Researcher: The target is the UPF0102 protein TAO_0215 from Gammaproteobacteria: MKRETSYNKGRQAEHLARDYLQTQGLRLTQCNYRCYFGEIDLIMEDSKNLIFVEVRYRRNGRFGHAIESITATKRSRLITTAQHYLQQAKVGQNKPCRFDVVGVTLEPAGTYNIIWLQDAFRAD

The starting design is a 94-residue minibinder: MPRPTARLRDARIRQSHLTLDGAARRLEVRYDLEIEDDRGRIIRDQIVVQANRDPATGEVTARIIDDDGDAARALDPAGKRELADRARAILRNL

Co-folded model of the target and the binder:
């Protein structure tokens, strides 16, 4: 029997999050965007917004909150990385942007929970 | 005896929580609402709708599960049906 690693669970969580968001009408623009300042798990879009998504995974429900507050340091890195992405855009975008969090948990009985918090924090 | 007469002006999903347990699916949607009462006043509140997919039949149902607030009491039946329909549609697409 093969043990799942934290890395494999993180990739599974990103796939579940992406699939869930797509069924909700968001379009994937890019995944796993990286630059010197950090990385963004998913960049999604709807008719109103460009949406930067942080995907978080927690196992077995021990913590109770997959979408618990993101640290100030992580928030700063996400904002700076998003600004870098926007500067590198090939076509001018005037859409507002926002930051969402998706939490994925696996409960002990094999139940998956996906929690999507929209507009989780502000860049200002 | 007053009836709920407030009209739904806007509803945005603030949070959704999808539970996957085998073939069973449960979706809870917390909406940020903007409603208009019969005097034209704008009321902002939240409501939670739960949708469930029966694993045996595939039937999707929905109901309001957090109705303590002014919005739940004031929102007219058409507005309540609209929010339930939206939650069911989300779950059917999964």
């Amino acid at each position: 029997m093969k043990r799942e690693t934290s890395y494999n669970k993180g990739r599974q969580a990103e796939h579940l999050a992406r699939d869930y968001l797509q069924t909700q009408g968001l379009r994937l623009t890019q995944c796993n965007y990286r630059c010197y300042f950090g990385e963004i798990d998913l960049i999604m879009e709807d008719s109103k917004n460009l949406i930067f998504v942080e995907v978080r995974y927690r196992r077995n429900g021990r913590f109770g909150h997959a979408i618990e507050s993101i640290t100030a340091t992580k928030r700063s890195r996400l904002i700076t990385t998003a600004q870098h992405y926007l500067q590198q855009a090939k076509v001018g975008q005037n859409k507002p942007c926002r930051f969402d969090v998706v939490g994925v948990t696996l409960e002990p009985a094999g139940t998956y929970n996906i929690i999507w918090l929209q507009d989780a924090f502000r860049a200002d | 005896m007053p009836r709920p007469t407030a009209r739904l002006r806007d509803a945005r999903i603030r949070q959704s929580h999808l539970t996957l347990d085998g073939a069973a699916r449960r979706l809870e949607v917390r909406y940020d609402l903007e409603i208009e009462d019969d005097r034209g006043r704008i009321i902002r509140d939240q409501i939670v709708v739960q949708a469930n997919r029966d694993p045996a039949t595939g039937e999707v149902t929905a109901r309001i599960i957090d109705d303590d607030g002014d919005a739940a009491r004031a929102l007219d039946p058409a507005g309540k049906r609209e929010l339930a329909d939206r939650a069911r549609a989300i779950l059917r697409n999964l």

Where do they meet?

Modeller: The binder's first strand pairs with the target strand running from G110 to L117 and continues along the following loop. The binder also meets a target helix at Y20, T23 and Q24. All structures and changes in binding here are computed, with none measured.

Researcher: The start is our first incumbent, the design to beat. Binder S16 hydrogen-bonds to target Y20 and pairs backbones with target W116. Does S to I at position 16 give the target a stronger partner?

Modeller: No, a much weaker one is predicted, with no reliable bound arrangement. Isoleucine may be too bulky here, and it lacks serine's hydroxyl.

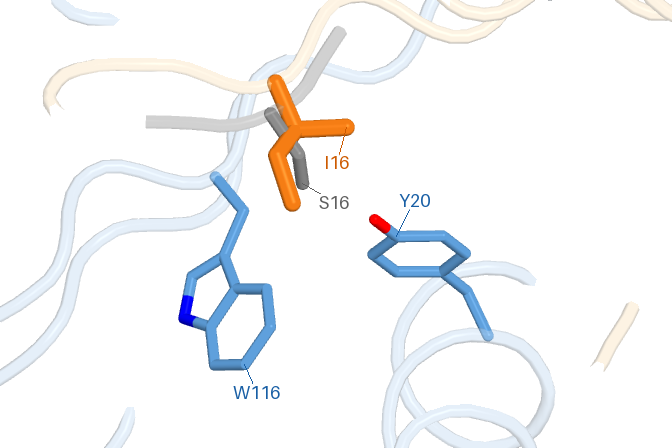
S to I at position 16 near target Y20 and W116, with the old side chain gray, the new one orange and target residues blue. Only one of the repeated predictions is pictured each time, with dashes for its possible hydrogen bonds; the text goes by what most predictions agree on, which may be fewer bonds.

Researcher: Binder Q15 rests against target I115. Good or bad for binding: Q to F at position 15?

Modeller: Very bad, in the prediction. The binder has no convincing placement, perhaps because a rigid ring fits poorly where flexible glutamine lay.

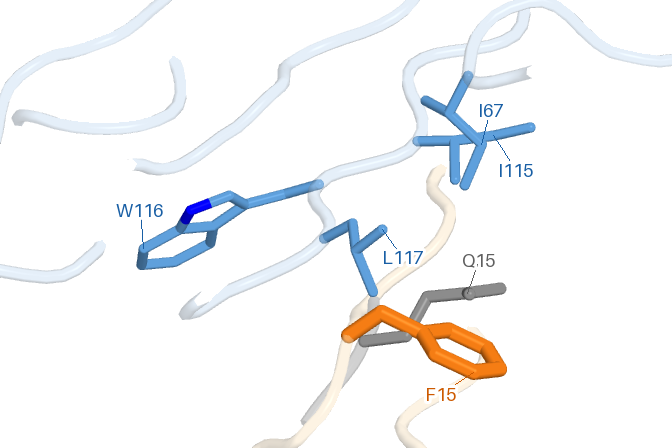
Q to F at position 15, overlaid on the earlier design's pose, near target I115, W116 and L117.

Researcher: Binder L20 lies against target Y112 and pairs with its backbone. Would L to I at position 20 give me a better binder?

Modeller: Yes, a far better predicted binder, and it becomes the incumbent. The contacts are the same, so they don't explain the gain. Isoleucine's preference for strands may steady the pairing.

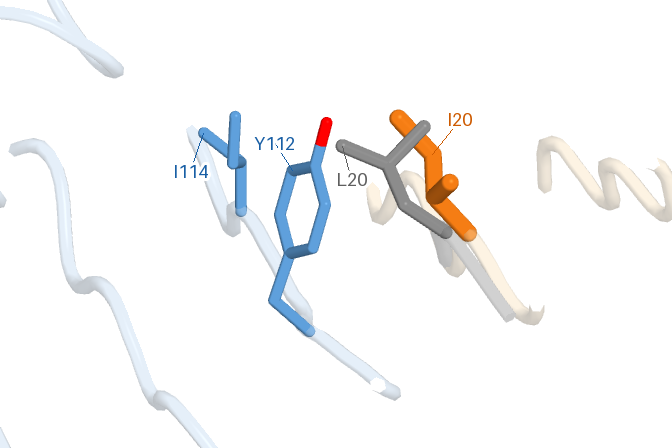
L to I at position 20, near target Y112 and I114.

Researcher: Back to binder S16, bonded to target Y20 and W116. Does S to L at position 16 make a stronger partner than the incumbent?

Modeller: No, a far weaker one is expected, and no clear binding mode emerges. As with isoleucine, crowding is plausible.

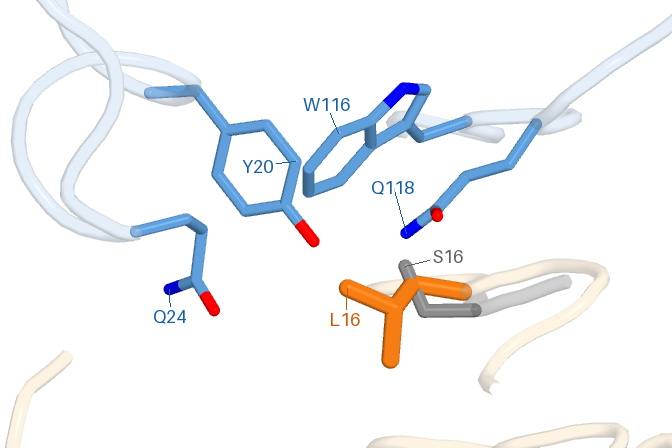
S to L at position 16, near target Y20, Q24 and W116.

Researcher: Binder L18 touches target Y20 and I114, pairing backbones with the latter. Is L to N at position 18 good or bad?

Modeller: Very bad for predicted binding, leaving the complex uncertain. Polar asparagine probably makes a poor cover for this hydrophobic patch.

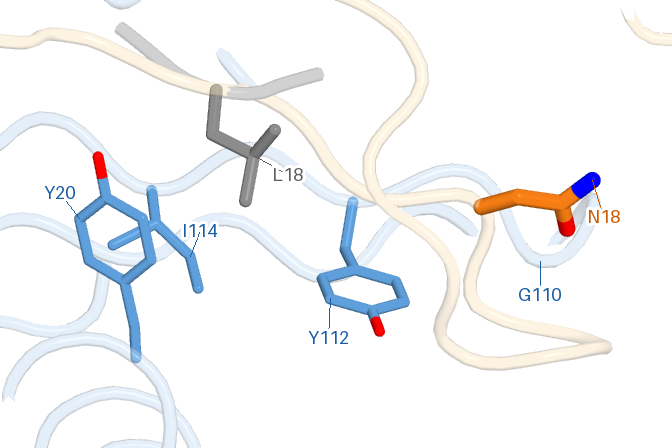
L to N at position 18, overlaid on the earlier design's pose, near target Y20 and I114.

Researcher: Binder Q15 still touches target I115. With I20 now in the binder, would Q to F at position 15 improve it?

Modeller: No, it is modelled as a worse binder. The ring does reach target I115, which suggests that hydrophobic contact alone is not enough here.

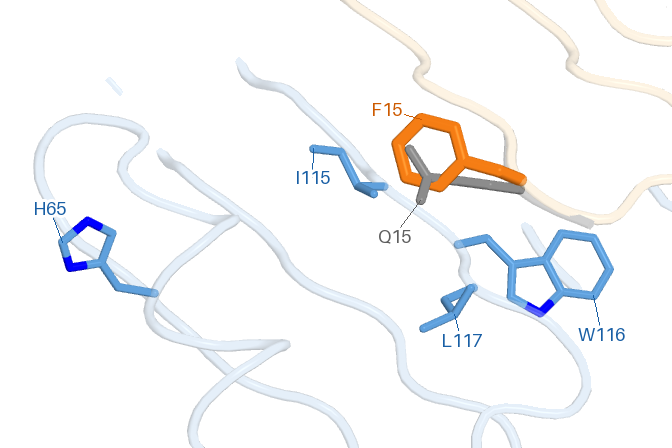
Q to F at position 15, near target H65, I115 and L117.

Researcher: Binder L18 covers target Y20 and I114. Could you check whether L to Y at position 18 makes a stronger partner?

Modeller: The prediction is an equivalent one, so leucine stays. Tyrosine keeps both contacts and the backbone pairing. Its ring presumably supplies the nonpolar surface that asparagine lacks.

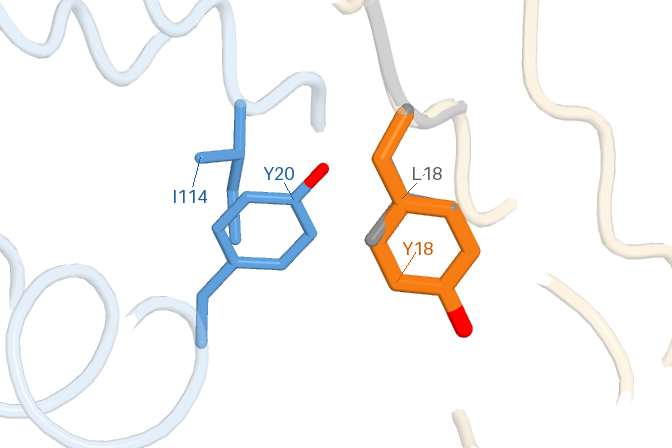
L to Y at position 18, near target Y20 and I114.

Researcher: Take binder Q15 again, against target I115. Good or bad: Q to N at position 15?

Modeller: Very bad, as computed. Asparagine touches target L117 instead of I115. It keeps the amide but is a carbon shorter, so glutamine's reach may matter, as may its greater ease in strands.

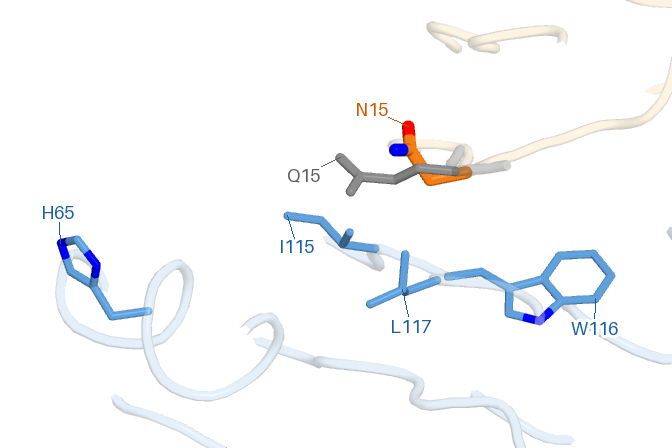
Q to N at position 15, near target I115 and L117.

Researcher: Would S to F at position 16, replacing the serine bonded to target Y20 and W116, give me a better binder?

Modeller: No, a far worse one is predicted, without a dependable docked position. There is probably too little room for the ring.

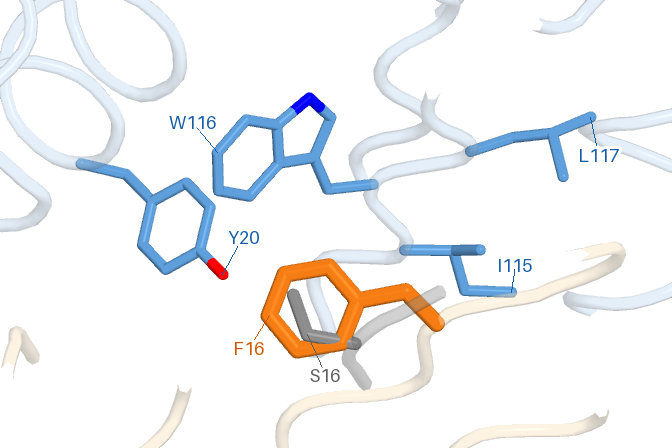
S to F at position 16, near target Y20 and W116.

Researcher: Binder L94, at the chain's end, leans on target Y20 and T23. Does L to V at position 94 give the target a stronger partner?

Modeller: Yes, a stronger one in the model, and the new incumbent. Valine keeps only the contact with target Y20. Binder R14 now touches target L117 and binder I90 gains a backbone hydrogen bond to target Q24, while binder S16 loses its bond to target Y20. The shorter side chain may let the binder settle differently against the helix.

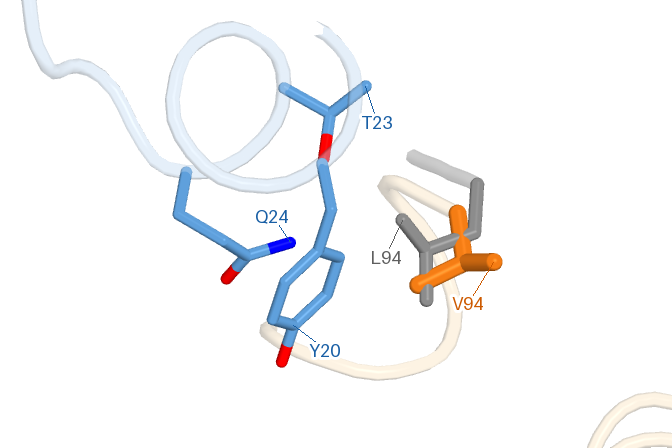
L to V at position 94, near target Y20, T23 and Q24.

Researcher: Binder S16 now has only its backbone pairing with target W116. Is S to L at position 16 good or bad in this setting?

Modeller: Very bad for expected binding. Leucine keeps the pairing and touches target Y20 and W116, but binder I90 loses target Q24 and binder V94 loses target Y20. Its bulk seems to wedge the helices apart.

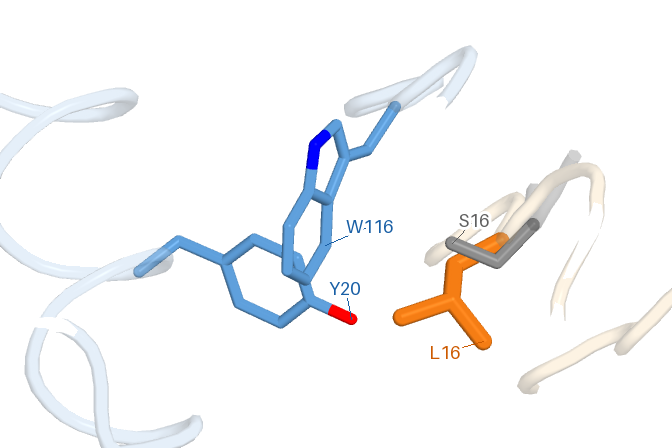
S to L at position 16, near target Y20 and W116.

Researcher: Binder H17 hydrogen-bonds to target N113 and touches target I115. Would ordering H to N at position 17 get me a better binder?

Modeller: No, an equivalent one by prediction, so histidine stays. Both contacts persist, and binder L18 adds a backbone hydrogen bond to target N113. Either polar side chain appears to serve.

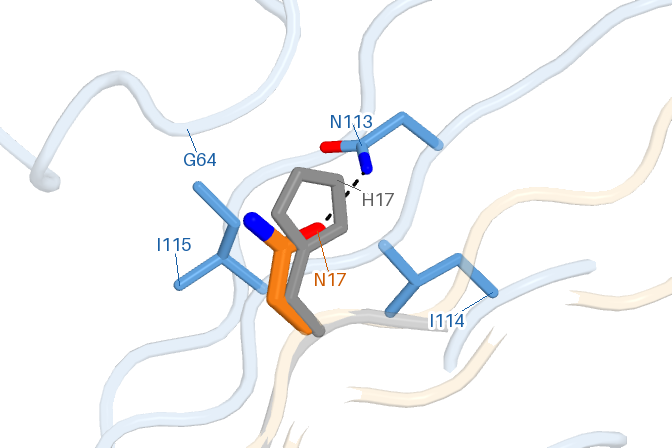
H to N at position 17, near target N113 and I115.

Researcher: Binder S16 pairs with the backbone of target W116. Does S to V at position 16 make a stronger partner?

Modeller: No, a much weaker one is computed. Valine keeps the pairing and presses against target W116, but binder I90 and V94 again lose their hold on the target helix. Even valine seems too large.

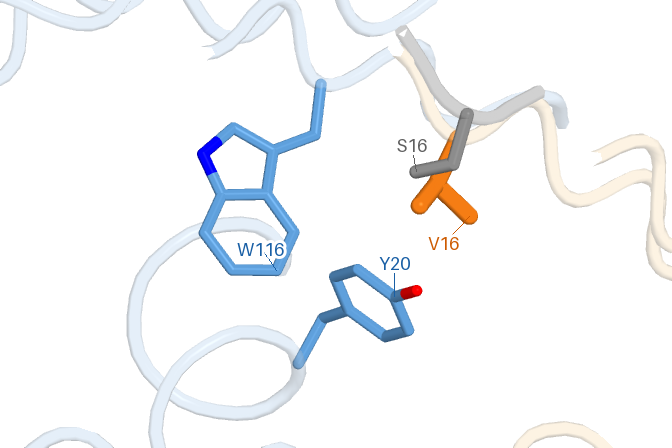
S to V at position 16, near target Y20 and W116.

Researcher: Binder R14 touches target L117, pairs backbones with target Q118, and bonds through its side chain to the backbone of target Q118 and D119. Good or bad: R to L at position 14?

Modeller: Neither, in the prediction, and arginine stays. Only the backbone pairing survives, suggesting that the arginine side chain adds little overall.

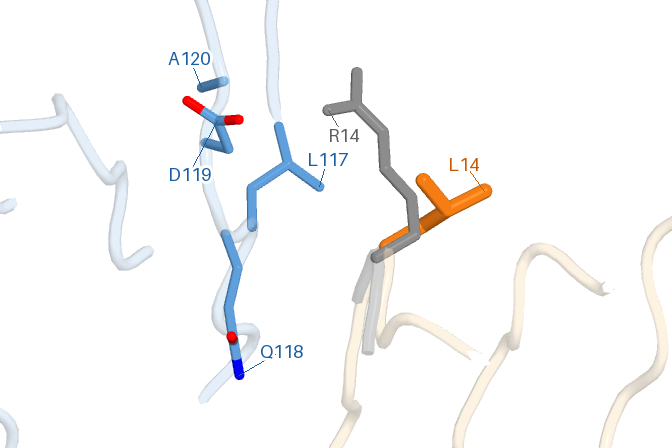
R to L at position 14, near target L117, Q118 and D119.

Researcher: Binder I20 sits against target Y112 and pairs with its backbone. Would I to T at position 20 give me a better binder?

Modeller: No, this variant is modelled as far worse, with no trustworthy placement. Threonine branches like isoleucine but is smaller and polar, so branching apparently needs hydrophobic surface to go with it.

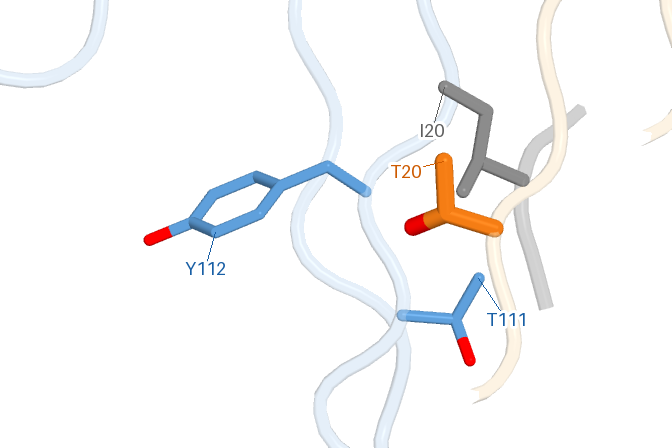
I to T at position 20, near target T111 and Y112.

Researcher: I90, in the binder's helix, makes a backbone hydrogen bond to target Q24. Does I to A at position 90 make a stronger partner?

Modeller: Yes, a stronger one is predicted, and it becomes the incumbent. That bond remains, binder S16 regains its bond to target Y20, and binder N93 meets target T23. Trimming the side chain probably lets the helices sit closer.

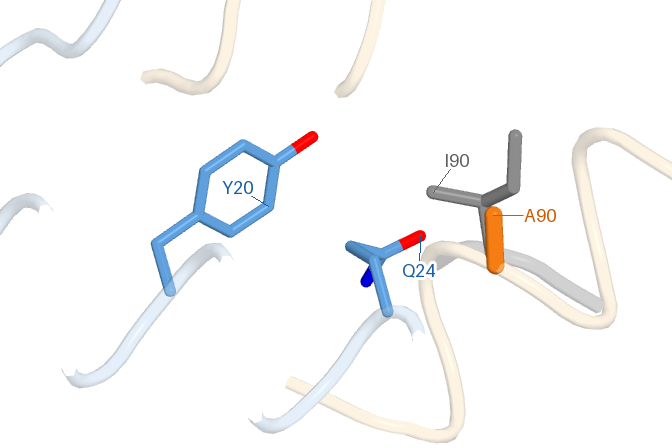
I to A at position 90, near target Y20 and Q24.

Researcher: Binder R88, in the same helix, has no lasting contact with the target. Good or bad: R to M at position 88?

Modeller: Neither for computed binding, so the incumbent stands. Methionine doesn't engage the target either, which likely explains the indifference.

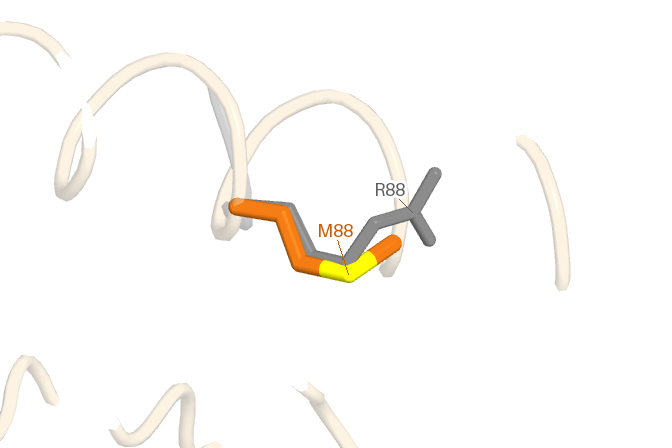
R to M at position 88, with no target residue near enough to draw.

Researcher: Binder V94 touches target Y20. Would V to A at position 94 give me a better binder?

Modeller: No, an equivalent one is expected, and valine stays. Alanine still reaches target Y20, so a small nonpolar group seems sufficient.

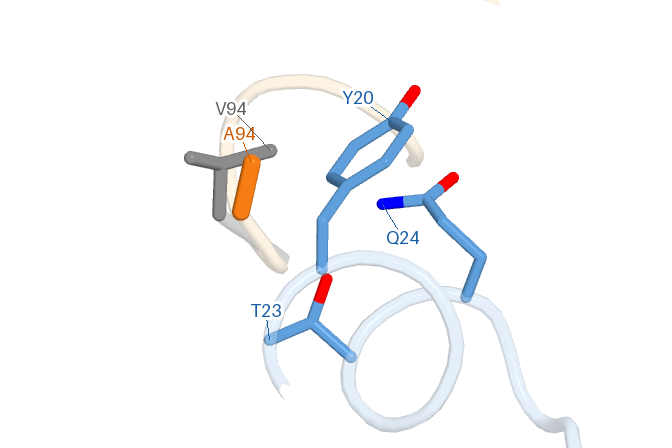
V to A at position 94, near target Y20, T23 and Q24.

Researcher: R12, early in the binder's strand, only grazes target D119. Does R to P at position 12 make a stronger partner?

Modeller: No, an equivalent one in the model, so the edit is dropped. Proline makes no persistent target contact. It often disrupts strands, but is probably tolerated because it lies outside the stretch paired with the target.

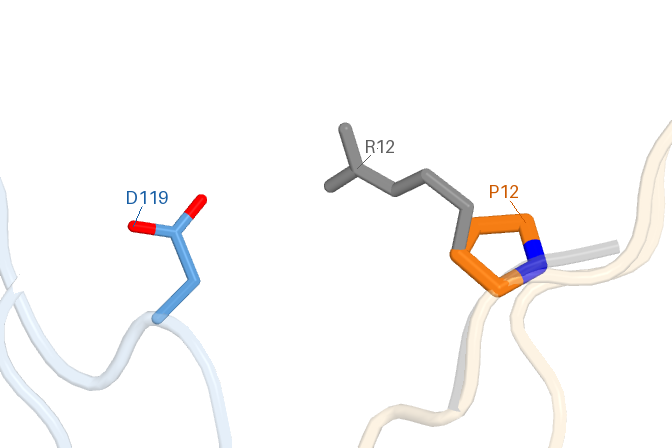
R to P at position 12, near target D119.

Researcher: Which variant is best overall?

Modeller: The one combining L to I at position 20, L to V at position 94 and I to A at position 90. It is predicted to bind far better than the start, with a confidently modelled interface.

Its sequence is: MPRPTARLRDARIRQSHLTIDGAARRLEVRYDLEIEDDRGRIIRDQIVVQANRDPATGEVTARIIDDDGDAARALDPAGKRELADRARAALRNV

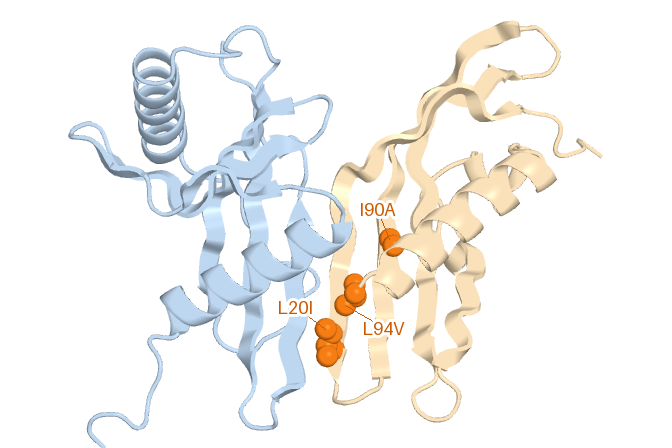
The final complex, with the target pale blue, the binder pale orange and side chains that differ from the start as orange spheres.

Researcher: What does this target want from a binder?

Modeller: The predictions favor a strand whose positions 14, 16, 18 and 20 pair with the backbone of target Q118, W116, I114 and Y112. On that strand they prefer glutamine at 15 against target I115, small serine at 16, leucine or tyrosine at 18 over target Y20 and I114, and isoleucine at 20 against target Y112. Facing the target helix, they favor small side chains: alanine at binder position 90, and valine or alanine at 94. Binder positions 12, 14, 17 and 88 each tolerate the one substitution tried.

They argue against larger hydrophobic residues at binder position 16, phenylalanine or asparagine at 15, and small polar residues at 18 or 20.